# Designing a minibinder for glutaredoxin 1

The target is glutaredoxin 1 from Francisellaceae.

Target sequence: MKVKIYTRNGCPYCVWAKQWFEENNIAFDETIIDDYAQRSKFYDEMNQSGKVIFPISTVPQIFIDDEHIGGFTELKANADKILNKK

Starting binder: GSPSRAEVEEAGRMHVAAFRQWARENRDAPSEELRAEREESFADFRDGARDHFTPEEARRLFDRMLAQ

Backbone model:
């Protein structure tokens, strides 16, 4: 299972998402985008890329096996499916 | 499942606290940057809160917590 999460500092849902992966012994790769201009560019690029299943404008954003899951709400809604993949 | 209403309310308090900490660390930031950081913190909170709060309800809750 390949997990990628995009975050920023000062993001409680980012902390909770990482905690969820850690508690379930799932390794993840994190990219922290603290610079506002870089983060805005990231959203614009992803929204034009065809890689996201809905437009994004917030963090966290989570990809599992290169498939876009979404943010913390989507992680929790899909938790059972993700755990069944381990 | 989705986060509970209580968890979302705690997330709101944590977003406000994170913004306040950012503001303490960035006392010399221009007003425009302070406003942008506040609004991005709100947007992040609102997105995670959407199963429990309308955007308007999320705004009122966030602003109330920030005023405290």
């Amino acid at each position: 299972m390949k997990v990628k999460i995009y975050t920023r500092n000062g993001c409680p849902y980012c902390v909770w998402a990482k905690q969820w992966f850690e508690e379930n012994n799932i390794a993840f790769d994190e990219t922290i985008i603290d610079d506002y201009a870089q983060r805005s560019k990231f959203y614009d690029e992803m929204n034009q890329s065809g890689k996201v299943i809905f437009p994004i404008s917030t963090v966290p954003q989570i990809f599992i096996d290169d498939e876009h899951i979404g943010g913390f709400t989507e992680l929790k809604a899909n938790a059972d499916k993700i755990l069944n993949k381990k | 499942g989705s986060p509970s209403r209580a968890e979302v309310e705690e997330a709101g308090r944590m977003h406000v606290a994170a913004f306040r900490q950012w503001a303490r660390e960035n006392r010399d930031a221009p007003s425009e940057e302070l406003r942008a950081e506040r609004e991005e913190s709100f947007a992040d909170f609102r997105d995670g809160a959407r199963d429990h709060f309308t955007p308007e309800e999320a705004r009122r809750l966030f602003d109330r917590m920030l005023a405290q």

Every structure and binding outcome here is computed, with no affinity measurement behind it.

## The helices facing target T73, E74 and W16

Problem: Would R50->A, in the binder's second helix, be worth keeping?

Solution: No, predicted binding declines. Arginine rests against target T73 and forms a salt bridge with target E74, whereas alanine only grazes T73. Lost bulk, lost charge or both could be responsible.

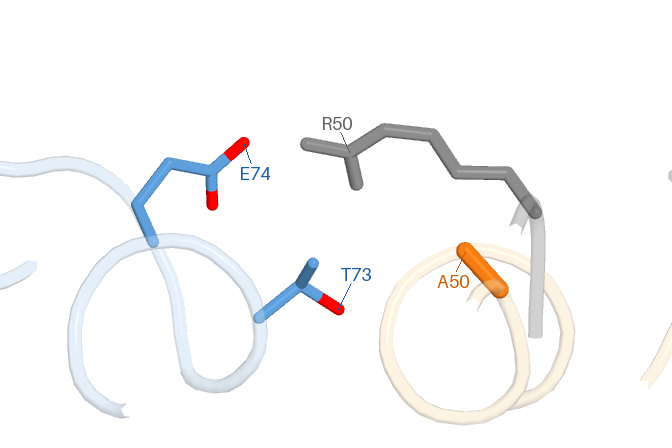
R50->A beside target T73 and E74, with the old side chain gray, the new one orange and target residues blue. Only one of the repeated predictions is pictured each time, with dashes for its possible hydrogen bonds; the text counts only contacts that most of the models share.

Problem: Is this binder improved by E7->D, in its first helix?

Solution: It appears so in the prediction, and this candidate becomes the parent sequence. The shorter acid largely withdraws from target W16, while binder P3 settles against that ring and binder E37 gains a salt bridge with target R39. The benefit may come from these surrounding adjustments.

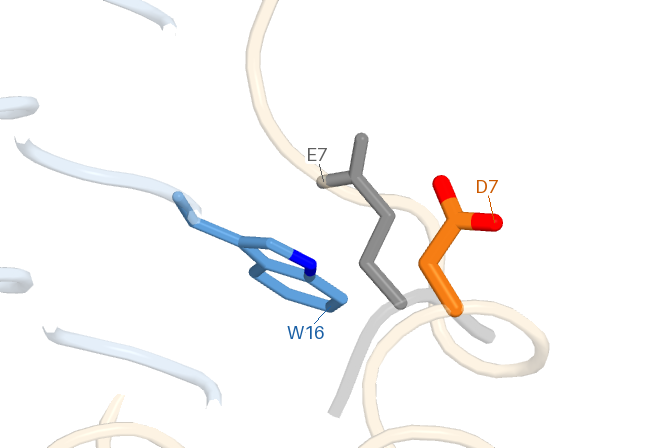
E7->D beside target W16.

Problem: What happens to binding in the R50->Y candidate?

Solution: It is predicted to fall sharply. Tyrosine still lies against target T73, but a hydrogen bond replaces the salt bridge to target E74, and binder E40 loses its bridge to target R8. A rigid ring may fit here less readily than a flexible chain.

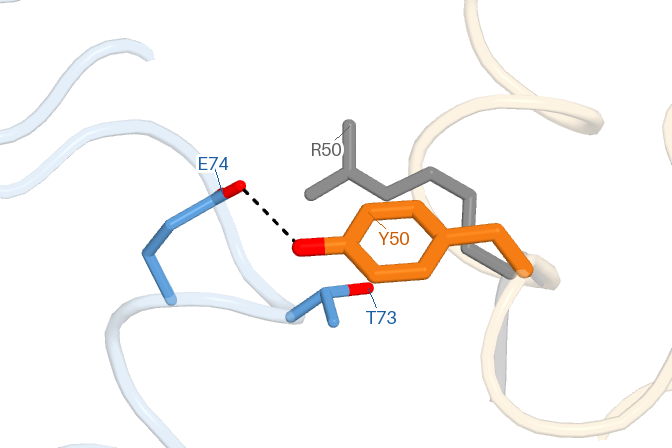
R50->Y beside target T73 and E74.

Problem: If R50->L were adopted, would it be worth keeping?

Solution: Not especially; modelled binding barely changes, so R50 stays. Leucine gives up target E74 and only brushes target T73, while the backbone of binder G48 gains a hydrogen bond to T73. The salt bridge therefore seems dispensable when other contacts compensate.

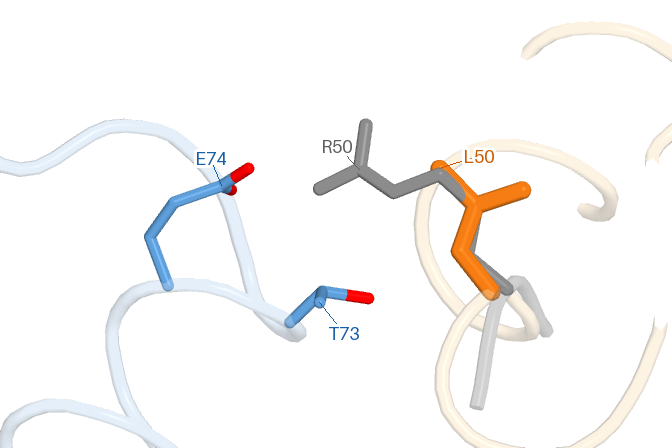
R50->L beside target T73 and E74.

Problem: Is the binder improved by D51->L, in the loop after its second helix?

Solution: It appears not; predicted binding holds level, and D51 stays. Leucine makes fuller contact with target T73, but binder E37 loses its salt bridge to target R39, perhaps cancelling any gain.

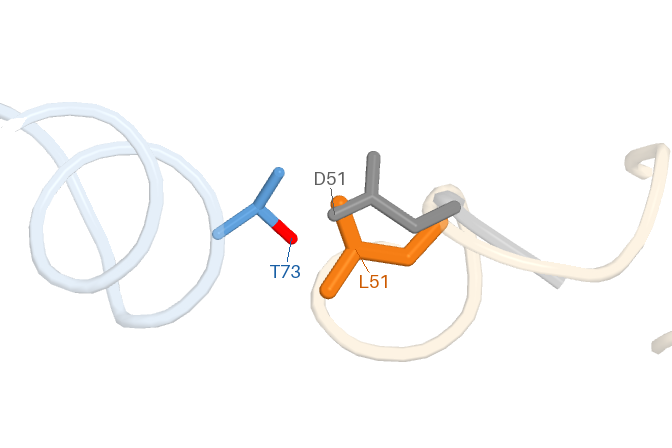
D51->L beside target T73.

## The surface around target P12, Y13 and W16

Problem: What happens to binding with A49->V, in the second helix?

Solution: The prediction is a steep drop. Binder A49 hydrogen-bonds through its backbone to target Y13. With valine, the complex cannot be modelled reliably, so there are no new contacts to inspect. Its branched side chain might crowd the site or strain the helix.

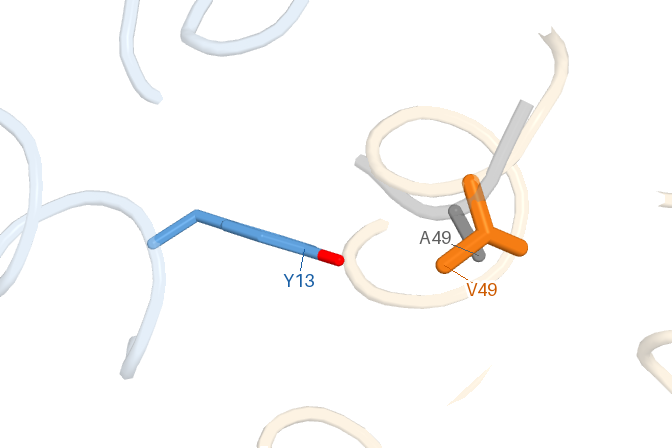
A49->V with target Y13.

Problem: Would H15->Y + A36->G, one substitution in each helix, be worth adopting?

Solution: Yes, computed binding improves, and both enter the parent sequence. Tyrosine keeps histidine's contacts with target P12 and Y13, reaches target C11 and hydrogen-bonds to the Y13 backbone. Glycine gives up alanine's contact with target Y36. The larger ring is a plausible source of the gain, but the two effects cannot be separated.

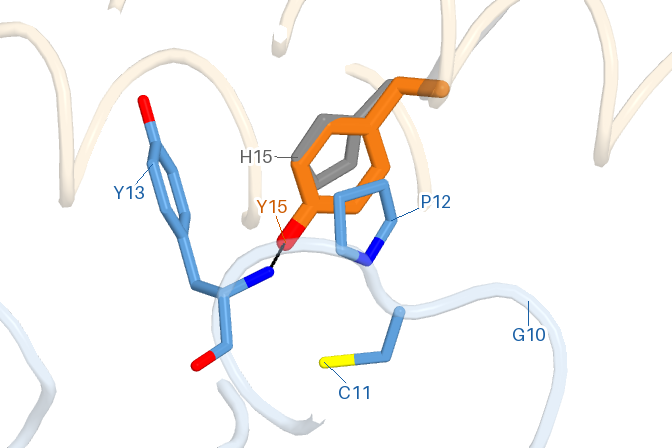
H15->Y beside target G10, C11, P12 and Y13.

Problem: Is the binder improved by Y15->G + R50->H?

Solution: It appears not; predicted binding worsens greatly. Glycine leaves only glancing contact with target G10 and P12, where tyrosine covers C11 through Y13. Histidine still meets target T73 but lacks the salt bridge to target E74. Either loss could matter, as could glycine's tendency to loosen helices.

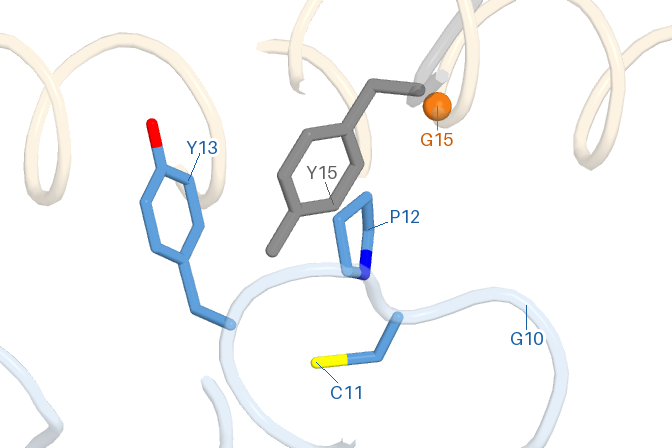
Y15->G beside target G10, C11, P12 and Y13.

Problem: What happens to binding in the D7->V candidate?

Solution: It is expected to stay put, and D7 remains. Both side chains lie against target W16 from the first helix, which suggests that this contact needs no negative charge.

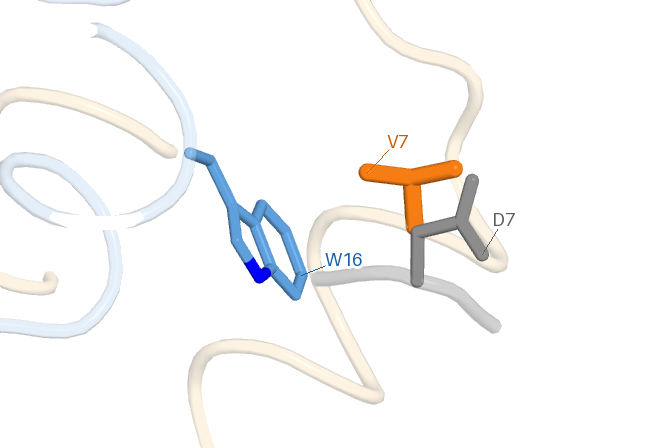
D7->V beside target W16.

## The target's T58–V59 loop and neighbouring P12

Problem: Would D44->Q, in the second helix, be worth keeping?

Solution: No, modelled binding declines. Glutamine preserves contact with target T58 but loses aspartate's hydrogen bond to the backbone of target V59. A short, charged acceptor may suit this loop better than a longer, neutral amide.

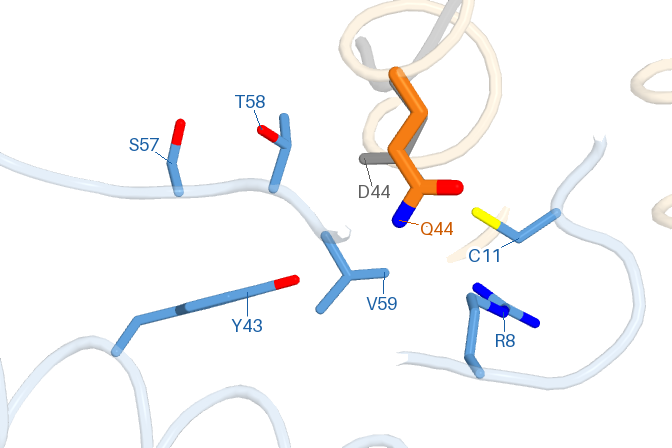
D44->Q among target R8, C11, Y43, S57, T58 and V59.

Problem: Is the binder improved by M14->V, in the first helix?

Solution: It appears so; predicted binding rises, and V14 joins the parent sequence. Both residues touch target P12, but now binder A11 does too, and binder P3 and E33 meet target W16 and Y36, respectively. A compact side chain may let the helices seat better, even though binder Y15 loses its hydrogen bond and binder E40 its bridge to target R8.

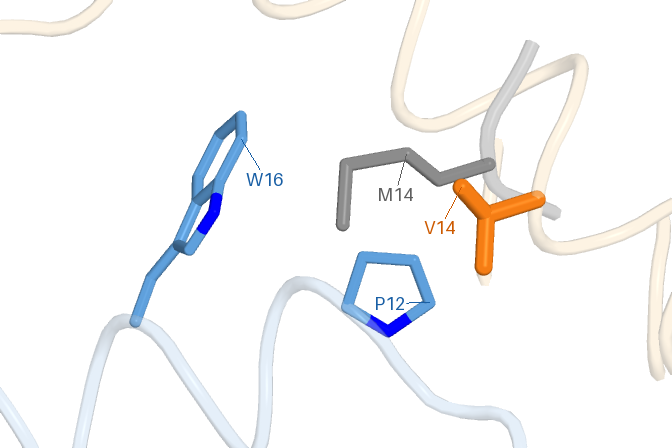
M14->V beside target P12 and W16.

Problem: What happens to binding with Y15->H + G36->A, which restores both starting residues?

Solution: It likely goes down, according to the prediction. Histidine keeps target P12 and Y13 but loses C11. Alanine regains target Y36, while binder E33 and E37 let go of it. This supports Y15 and G36 as a pair, again without isolating either.

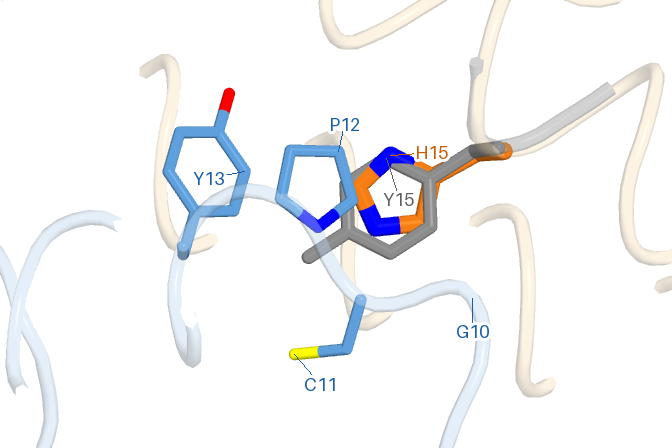
Y15->H beside target G10, C11, P12 and Y13.

Problem: If D44->N were adopted, would it be worth keeping?

Solution: No, computed binding falls a long way. Asparagine retains both the contact with target T58 and the hydrogen bond to the target V59 backbone, although binder A49 loses its bond to target Y13. The local contacts do not explain so large a drop. Since both amides fare worse than aspartate, the negative charge probably matters.

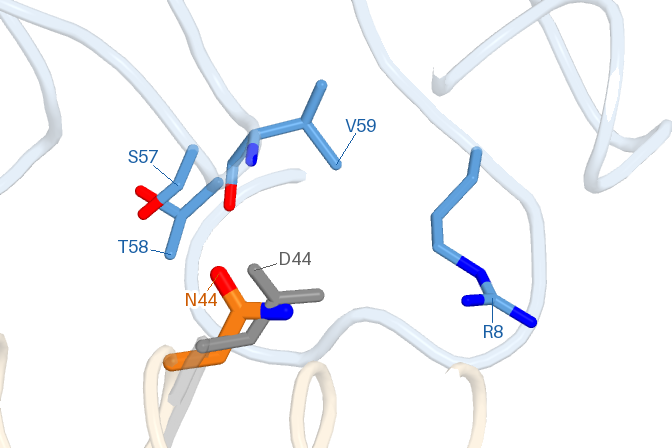
D44->N beside target R8, S57, T58 and V59.

## The stretch from target G10 to Y13

Problem: Is the binder improved by Y15->L + D51->H?

Solution: It appears not; predicted binding is much weaker. Leucine holds target P12 but misses C11 and Y13, while histidine, like aspartate, only skims target T73. Binder D44 also loses its bond to target V59, and binder E37 its bridge to target R8. Removing the aromatic ring may unsettle the interface, though H51 could contribute.

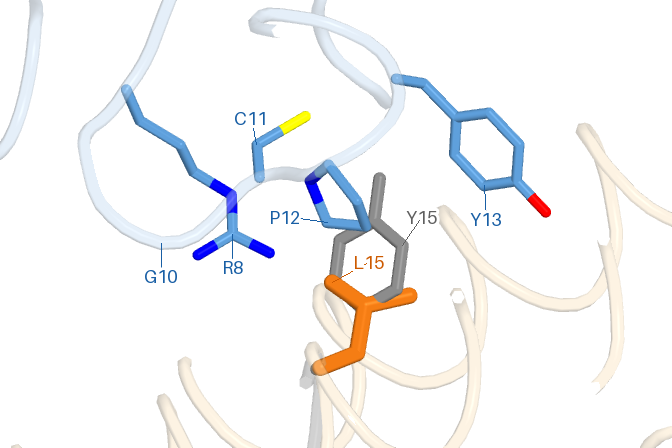
Y15->L beside target R8, G10, C11, P12 and Y13.

Problem: What happens to binding with A18->E, in the first helix?

Solution: It is predicted to stay about the same, so A18 remains. Both residues rest on target G10 and no other contacts change, suggesting room for a longer side chain but no new partner for its charge.

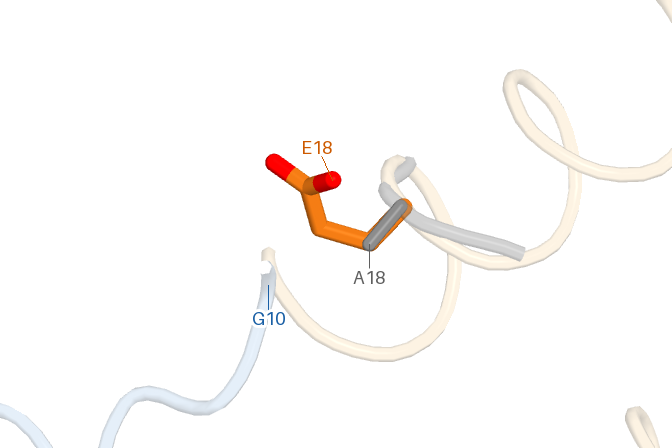
A18->E beside target G10.

Problem: Would A18->N + G48->T be worth adopting?

Solution: No, predicted binding drops severely, and no dependable bound arrangement emerges. In the parent sequence, A18 meets target G10, while G48, in the second helix, lightly touches target Y13 and T73. Threonine might crowd that approach, but asparagine cannot be ruled out as a cause.

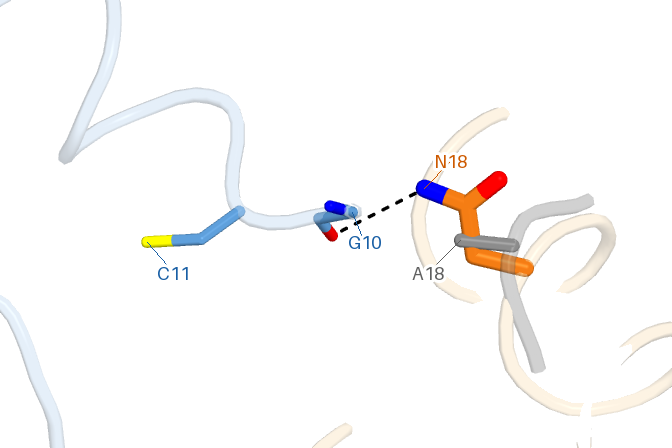
A18->N with target G10 and C11.

Problem: Is the binder improved by V14->A?

Solution: It appears not; modelled binding worsens, and V14 stays. Alanine still touches target P12, but binder A11 no longer does, and binder E33 and E37 leave target Y36. Some polar contacts return, apparently without compensating. With methionine also behind valine, an intermediate size seems to fit best.

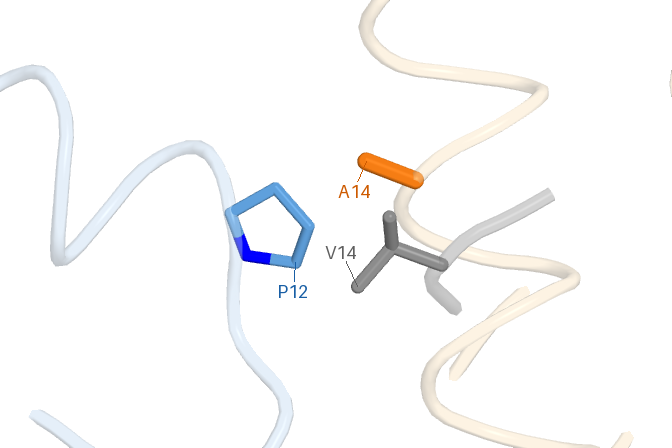
V14->A beside target P12.

## The whole interface

The best design carries E7->D + M14->V + H15->Y + A36->G and is predicted to bind far better than the starting binder, with a confidently modelled interface.

Final binder: GSPSRADVEEAGRVYVAAFRQWARENRDAPSEELRGEREESFADFRDGARDHFTPEEARRLFDRMLAQ

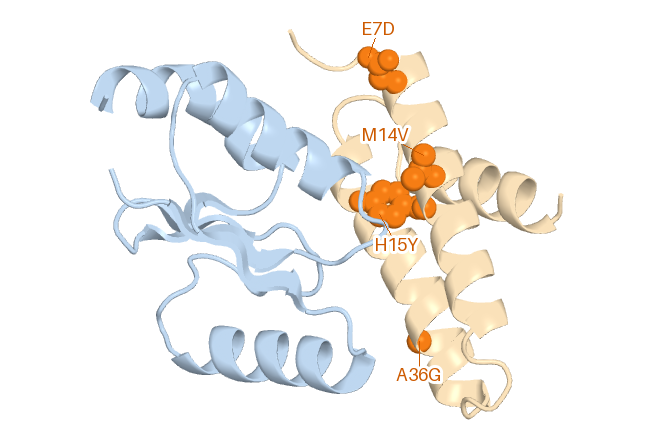
The final complex, with the target pale blue, the binder pale orange and side chains that differ from the start as orange spheres.

What does this target want from a binder? Along the first helix, the predictions favor close, mostly nonpolar coverage of target C11, P12, Y13 and W16. Binder V8, A11, a compact V14 and an aromatic Y15 supply it, helped by P3 in the preceding loop, although the case for Y15 rests on paired substitutions. Binder position 7 accepts aspartate or valine, both shorter than the original glutamate, and position 18 accepts alanine or glutamate.

Along the second helix, the favored design is more polar. Binder E37 pairs with target R8 and R39, binder E40 with target R39 and Y43, and binder D44 offers a short acid to the target V59 backbone. At binder position 50, near target T73 and E74, arginine and leucine fare about equally.

The predictions argue against amides at binder position 44, alanine or tyrosine at 50, alanine at 14 and valine at 49. Less directly, they favor keeping glycine at 48 and avoiding smaller replacements for Y15.